Researcher: A glutamate set among leucines and phenylalanines marks a helical face of our target, an EF-hand domain-containing protein from Anolis.

The target sequence is MTKTKMETVADNIIDMFHNYSGQSKDSEKDTLDPVEFKKMIEVELPHFVKQVRDPKALENFFAKVDGNKNKHINFEEFMKLFGEFVVLSHEKFHHQEGGPHDHPHHH

The starting binder, a nanobody, is QVQLQESGGGLVQPGGSLRLSCAASGTIFEDGIMGWYRQAPGKERELVASILRNVFALYAESVEGRFTISRDNVKNTLYLQMNSLKPEDTAMYYCRDARTGSWGQGTQVTVSS

Predicted structure:
């Protein structure tokens, strides 16, 4: 059965999560530990990391995750965060300066 | 459910600075997106800056390098530091919580000599 484009996108997101969550030698195979999580953010979202103007805020963000050493990020938590990055990018796409930015063929 | 109140606007000369504040009441929302928007007379409301989790920010090109968005989850307050202000920055500035769709009442920024 041939997957749709949206189904392929979902598979790619799942694969991305597992590429990083599978690096731990721990028994928690379907989660990201704090080290894996930090690596994923820095490697896969470098544009967002490089745009941070307050380096202490970034350090605090990672420290909050690392401060609970038993806290692992499951796929549902990862999807919430990933969705937030997508929404952030979408806000810029739609609300550029100079007035309304209407997409002519979006429904 | 979430109420937003902006403050810190005013009249300022070109090249000057202002710091806008947006106090949020209700549920503290640590892991979402908040933003600043502005509406100049005769124009539609436009995005100025958005921030995710008080660290990851995006800016409109016209304010890049001059404005800084930040968020203090302890004080439940969103900020916009505006430097090197230009007459083109004159607008009503609104705070927004993107997840709830809530807007504040706005604070006027006027940049003129």
């Amino acid at each position: 059965m041939t997957k749709t484009k949206m189904e392929t996108v979902a598979d790619n997101i799942i694969d991305m999560f597992h590429n990083y969550s599978g690096q731990s030698k721990d028994s928690e195979k379907d989660t990201l530990d704090p080290v894996e999580f930090k690596k994923m953010i820095e490697v896969e979202l470098p544009h967002f990391v490089k745009q941070v103007r307050d380096p202490k805020a970034l350090e605090n963000f990672f420290a909050k995750v690392d401060g609970n050493k038993n806290k692992h990020i499951n796929f549902e938590e990862f999807m919430k965060l990933f969705g937030e990055f997508v929404v952030l990018s979408h806000e810029k796409f739609h609300h550029q300066e100079g007035g309304p930015h209407d997409h002519p063929h979006h429904h | 459910q979430v109420q937003l109140q902006e403050s810190g606007g005013g009249l300022v000369q070109p090249g000057g600075s202002l710091r806008l504040s947006c106090a949020a009441s209700g549920t503290i929302f640590e892991d979402g997106i908040m933003g600043w928007y502005r509406q100049a007379p005769g124009k539609e409301r436009e995005l100025v800056a958005s921030i995710l989790r008080n660290v990851f920010a995006l800016y409109a090109e016209s304010v890049e390098g001059r404005f800084t968005i930040s968020r203090d989850n302890v004080k439940n307050t969103l900020y916009l530091q505006m430097n090197s202000l230009k007459p083109e920055d004159t607008a009503m500035y609104y705070c927004r919580d993107a997840r709830t769709g809530s807007w504040g009442q706005g604070t006027q920024v006027t940049v003129s000599s």

Modeller: Positions run sequentially along each chain, without antibody numbering. Every structure and binding effect here is computed, not measured. The starting binder has no reliable pose, and serves as the reference until a trial beats it.

Researcher: Tell me whether L to W at position 52 with R to Y at 53, both in CDR2, gains or loses affinity.

Modeller: It is predicted to lose affinity. Neither design docks convincingly, so contacts cannot say why.

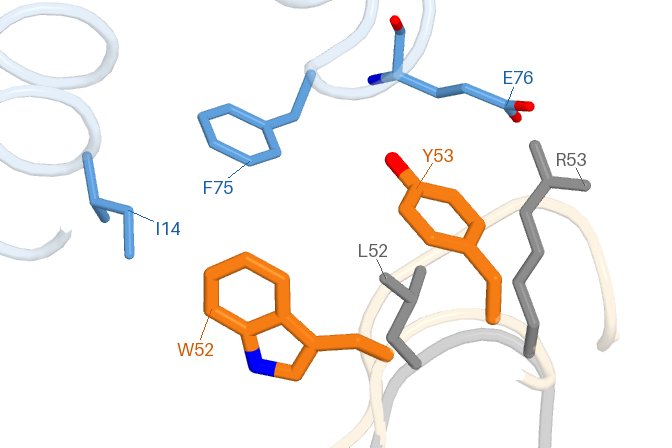
Mutations at 52 and 53 near target I14, F75 and E76, with the old binder laid onto the new pose; old side chains are gray, new ones orange and target residues blue. In every panel, a dashed line is a polar contact in that particular model; the text goes by what most predictions agree on, which may be fewer bonds.

Researcher: Should I to F at position 33, in CDR1, with R to L at 53 bind worse than the reference?

Modeller: Yes, worse in the prediction. These greasier side chains still give no dependable pose to interpret.

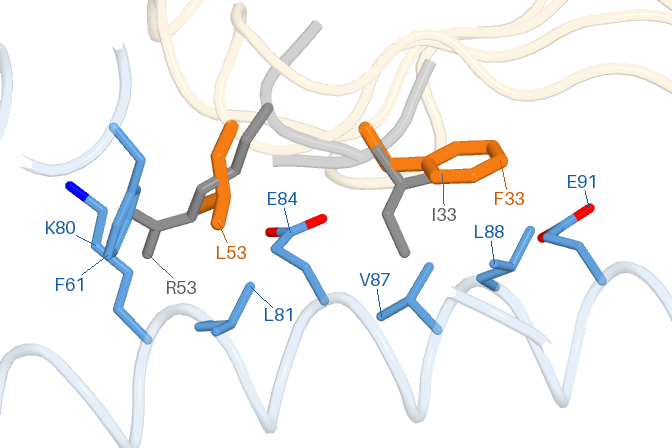
Mutations at 33 and 53 with target F61, E84 and L88.

Researcher: Would R to Y at position 53, V to I at 55 and A to Y at 57 make the binder better?

Modeller: Probably, yes, and a credible pose appears. Binder Y53 lies against target F61, L81 and E84 and hydrogen-bonds to E84, suiting a ring with a polar tip. Binder I55 meets target V52, A57, L58 and F61. Binder Y57 touches target Q51 and forms a backbone hydrogen bond with target F48. The three share the credit and become the reference.

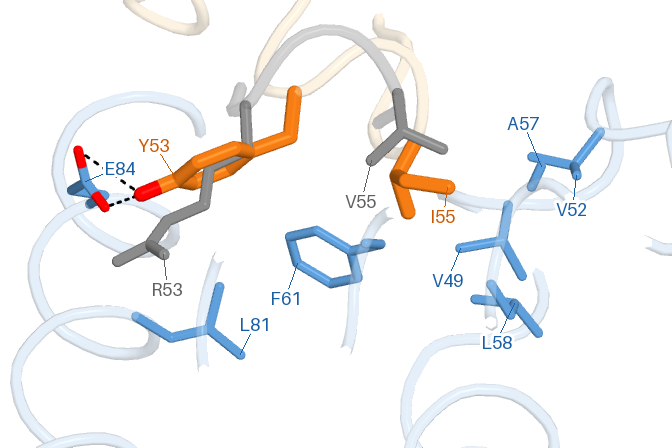
Mutations at 53 and 55 with target V52, F61, L81 and E84.

Researcher: I'm thinking about A to V at position 98 and R to K at 99, in CDR3. Worth it?

Modeller: Probably, yes. A gain in binding is predicted. Neither old residue holds a steady contact, nor does the new lysine, but binder V98 reaches target E91. Framework E44 also meets target H101. The added packing may explain the gain, and both mutations carry forward.

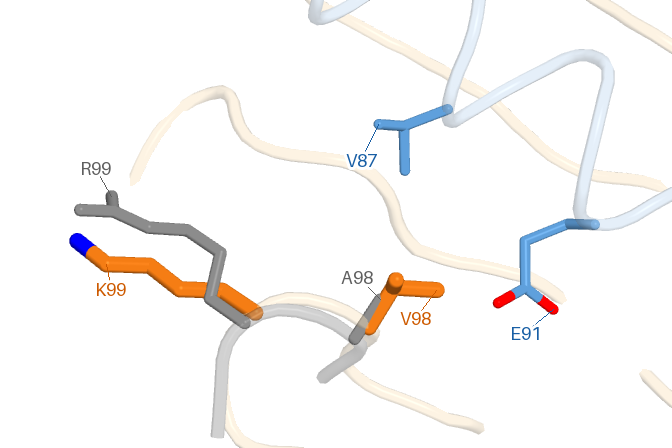
Mutations at 98 and 99 with target V87 and E91.

Researcher: Does D to G at position 31 with I to H at 55 retain less affinity than the reference?

Modeller: Yes, far less is predicted, and the pose becomes uncertain. Glycine gives up binder D31's salt bridge to target K64, while histidine puts a polar ring where isoleucine meets target A57, L58 and F61. Either could be costly.

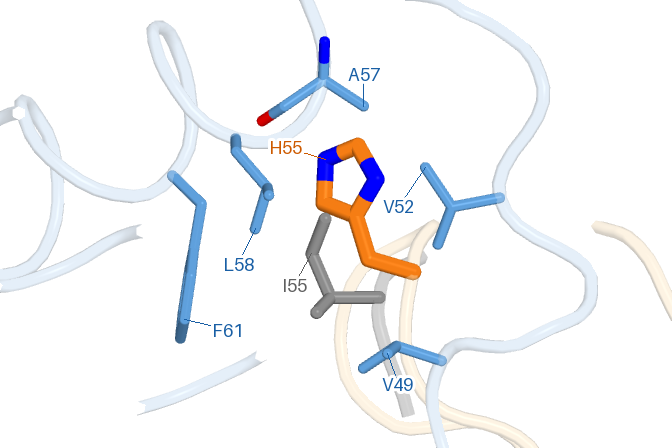
I to H at 55, laid onto the earlier pose, with target A57, L58 and F61.

Researcher: Does D to Q at position 31 with Y to H at 59 gain or lose affinity?

Modeller: It loses predicted affinity. Neutral glutamine still touches target K64 but cannot form the salt bridge. Binder H59 drops the tyrosine's hydrogen bond to target Q51, and binder E44 leaves target H101.

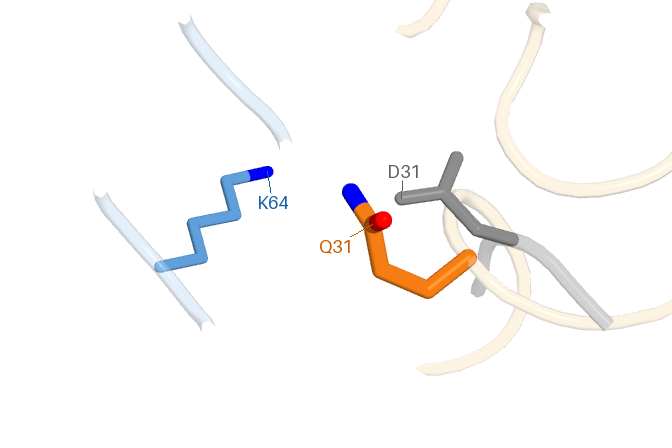
D to Q at 31 with target K64.

Researcher: Should L to R at position 52, Y to F at 57 and V to E at 98 bind worse?

Modeller: Yes, much worse as modelled, with no trustworthy pose. Arginine brings charge to where leucine rests on target E84 and L88, phenylalanine removes a hydroxyl, and glutamate could repel target E91. Their effects cannot be separated.

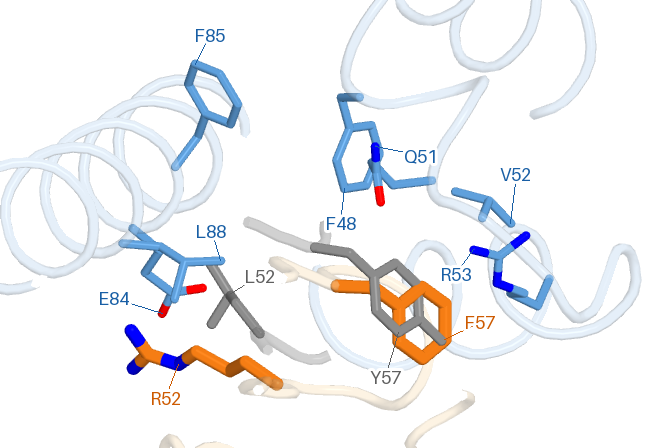
Mutations at 52 and 57 with target F48, Q51, E84 and L88.

Researcher: Would S to M at position 50 with L to W at 52 improve the binder?

Modeller: Probably, yes. Serine only grazes target L88, whereas methionine stretches along L88, E91 and K92. Tryptophan keeps leucine's contacts with target E84 and L88, adds L81 and F85, and hydrogen-bonds to E84. Larger side chains seem to fill this surface better, although binder I55 and F56 shed some contacts. This becomes the reference. The same tryptophan features in the losing first trial, so context appears to matter.

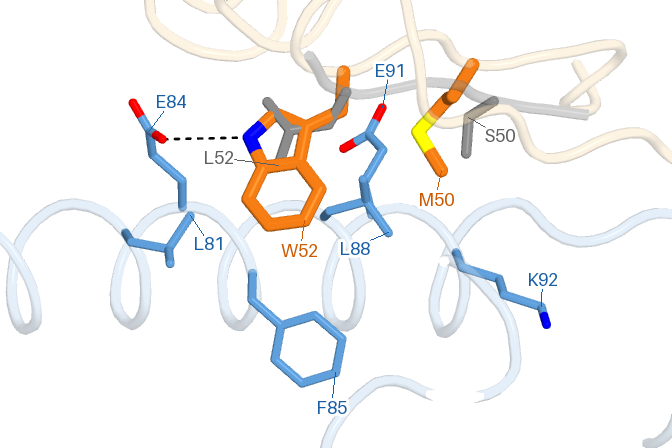
Mutations at 50 and 52 with target L81, E84, F85, L88 and K92.

Researcher: Is Y to W at position 53 with L to T at 58 worth it?

Modeller: Probably not; binding is predicted to fall. Tryptophan preserves the tyrosine's contacts and adds target V65. But threonine abandons leucine's packing against target F48 and L88, merely brushing K92 and Q96. That lost hydrophobic contact is a plausible cause.

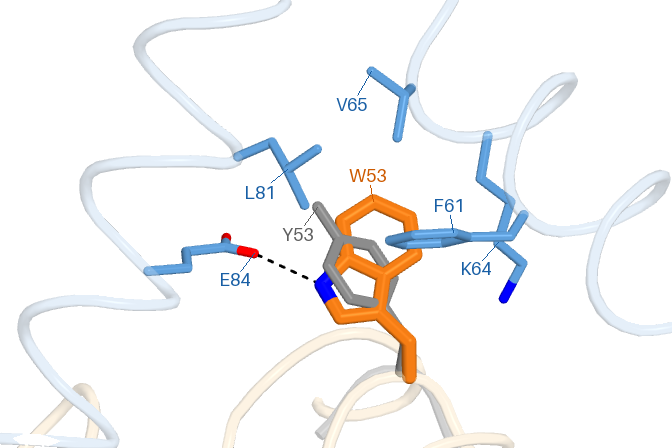
Y to W at 53 with target F61, K64, V65 and E84.

Researcher: Do I to F at position 33, Y to T at 53 and Y to F at 57 retain less affinity?

Modeller: Yes, far less by prediction. Binder F33 touches the same residues as isoleucine, and F57 shifts its backbone bond from target Q51 to F48. Short T53 keeps only target F61, losing K64 and E84. Both binder 52 and 53 lose their hydrogen bonds to target E84, which may account for much of the drop.

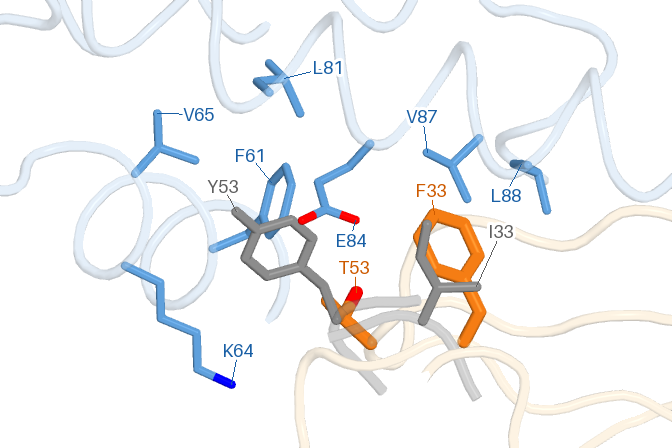
Mutations at 33 and 53 with target F61, E84, V87 and L88.

Researcher: Tell me whether D to W at position 31, M to R at 50 and Y to R at 53 gain or lose affinity.

Modeller: A large loss is predicted, and no pose is convincing. The salt-bridging aspartate goes, and positive charges replace two side chains that pack beside target lysines, K92 and K64.

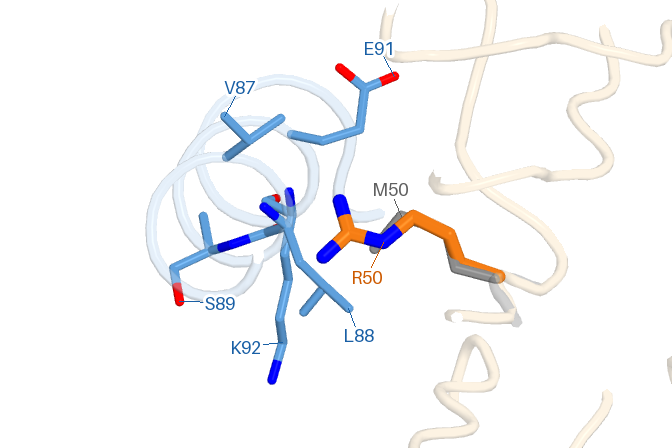
M to R at 50, laid onto the earlier pose, with target L88, E91 and K92.

Researcher: Should E to N at position 30 with M to I at 50 bind worse than the reference?

Modeller: Yes, it is expected to. Binder 30 goes from no steady contact to skimming target K64. Branched isoleucine keeps target L88 and E91 but misses K92, and binder L58 comes away from target F48 and L88. Methionine's reach may matter.

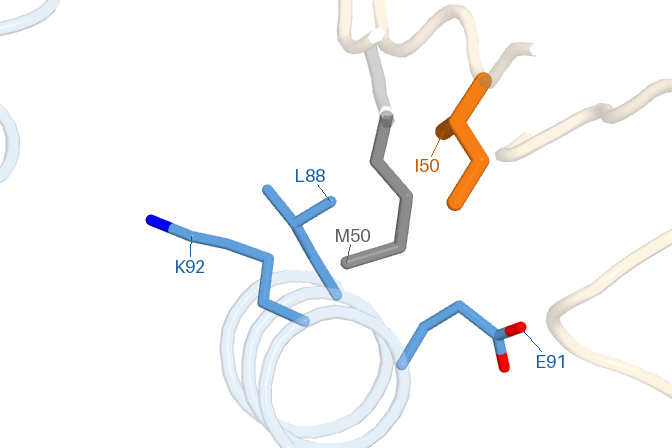
M to I at 50 with target L88, E91 and K92.

Researcher: Would D to N at position 31 with Y to P at 53 make the binder better?

Modeller: Probably not; it looks far worse, without a reliable pose. Asparagine lacks the charge to pair with target K64. Proline removes the ring and hydroxyl that engage target F61 and E84, and may distort the loop.

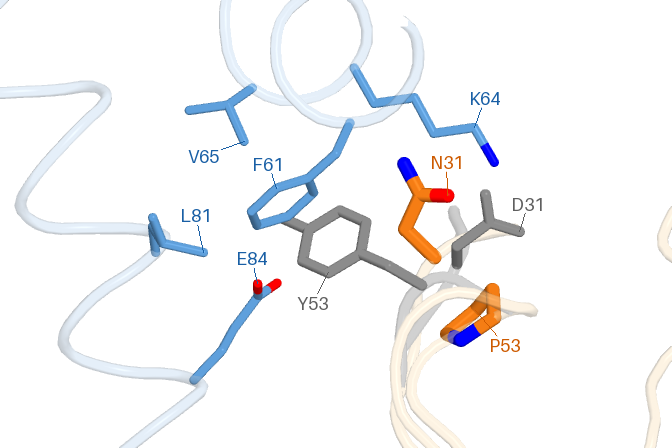
Mutations at 31 and 53, laid onto the earlier pose, with target F61, K64 and E84.

Researcher: How about I to V at position 33 and Y to V at 57?

Modeller: Probably not worthwhile; predicted binding falls sharply. Binder V33 keeps target L88 but loses E84 and V87. Binder V57 hardly reaches target Q51, and the backbone bond disappears. Both smaller residues leave less contact.

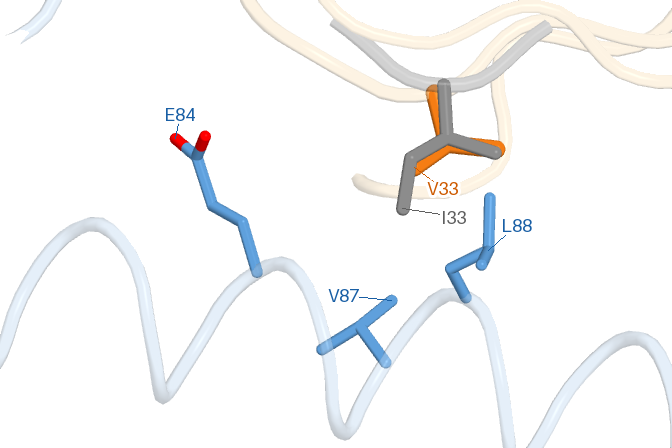
I to V at 33 with target E84, V87 and L88.

Researcher: Does F to D at position 29 with L to V at 58 retain less affinity?

Modeller: No, it is predicted to hold more, and becomes the reference. Binder V58 keeps target F48 and trades L88 for K92. Binder F29 has no steady contact, while its replacement sits near the like-charged target E84. Binder I33 and Y53 also lose some packing, so the contacts do not explain this gain.

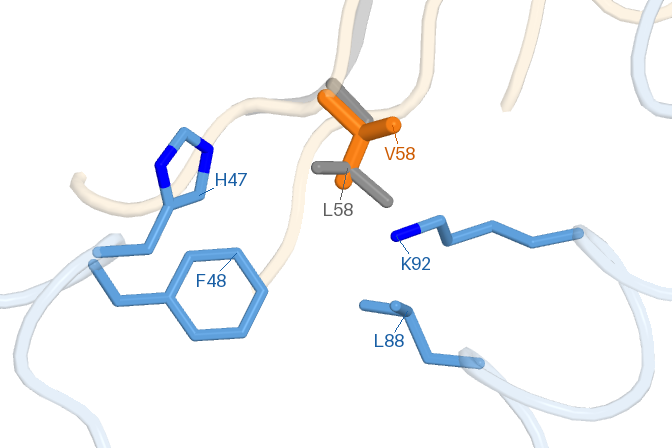
L to V at 58 with target F48, L88 and K92.

Researcher: Does M to A at position 50 with Y to L at 57 gain or lose affinity?

Modeller: It loses heavily in the prediction. Binder L57 still bonds to target Q51 through its backbone and adds target R53. Alanine, however, gives up target E91 and K92 and scarcely meets L88, probably leaving a gap. Framework Y37 also loses its packing against target E91.

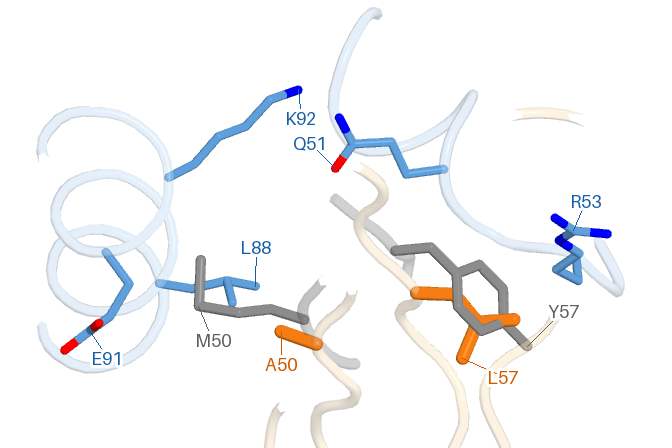
Mutations at 50 and 57 with target Q51, L88, E91 and K92.

Researcher: Should W to L at position 52 with Y to A at 57 bind worse?

Modeller: Yes, far worse is expected. Leucine keeps target E84, F85 and L88 but cannot span to F48 and L81 as tryptophan does. Alanine loses the backbone bond to target Q51, and binder Y53 loses its bond to target E84.

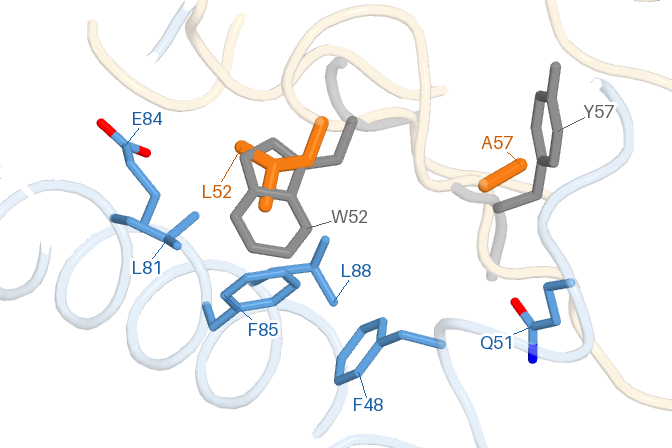
Mutations at 52 and 57 with target F48, Q51, L81 and F85.

Researcher: Would Y to W at position 53 with Y to Q at 57 improve the binder?

Modeller: Probably not; it looks worse. Tryptophan keeps the hydrogen bond to target E84 and adds packing on V65 and E84, while glutamine preserves the backbone bond to target Q51. Binder E46 leaves target E97, but the contacts offer no clear explanation.

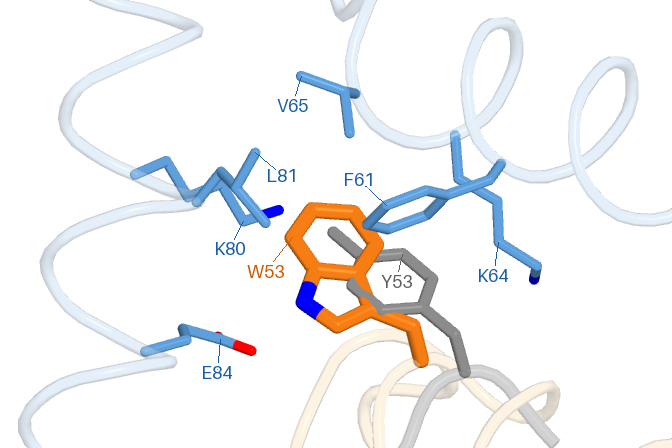
Y to W at 53 with target F61, K64, V65 and E84.

Researcher: Is W to L at position 52 with Y to P at 53 worth it?

Modeller: Probably not; a steep fall in binding is predicted, and the pose is no longer dependable. This removes two neighbouring rings that together cover target F48, F61, L81, F85 and L88.

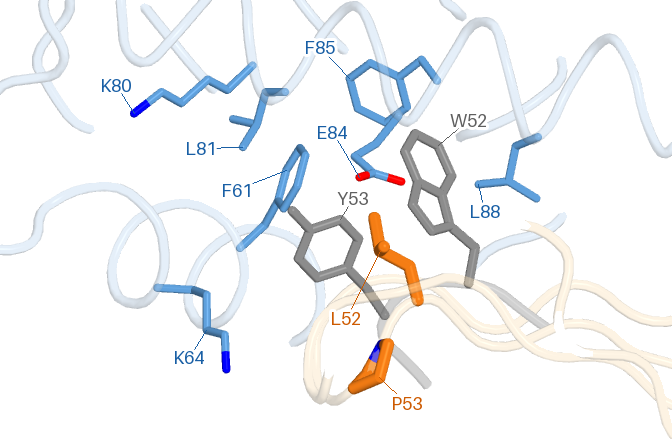
Mutations at 52 and 53 with target F61, L81, E84, F85 and L88.

Researcher: Which design is best overall, and what does this target want?

Modeller: The reference that gains D29 and V58, predicted to be far better than the start and with a confident interface. It also carries M50, W52, Y53, I55, Y57, V98 and K99.

Its sequence is QVQLQESGGGLVQPGGSLRLSCAASGTIDEDGIMGWYRQAPGKERELVAMIWYNIFYVYAESVEGRFTISRDNVKNTLYLQMNSLKPEDTAMYYCRDVKTGSWGQGTQVTVSS

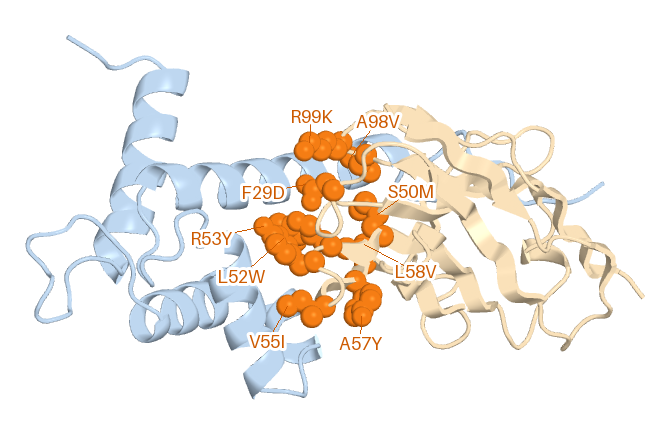
The final complex, target pale blue and binder pale orange, with side chains that differ from the start as orange spheres.

The predictions favor a largely hydrophobic CDR2: long methionine at 50 along target L88 and K92, broad tryptophan at 52, and tyrosine at 53 covering target F61 while hydrogen-bonding to E84. Binder I55, F56 and V58 complete the packing around target F48 and F61. Tyrosine is favored at 57, though its backbone bond does not explain why.

Around that core, they favor isoleucine at 33 against target L88, valine at 98 against target E91, and complementary charges: binder D31 with target K64, binder R96 with target E91, and binder R38 with target E97.

Mutations always come in groups, so each preference is an inference. Still, the predictions argue against neutralizing position 31, shrinking 50, 52, 53 or 57, putting arginine or proline into the core, or making 55 or 58 polar.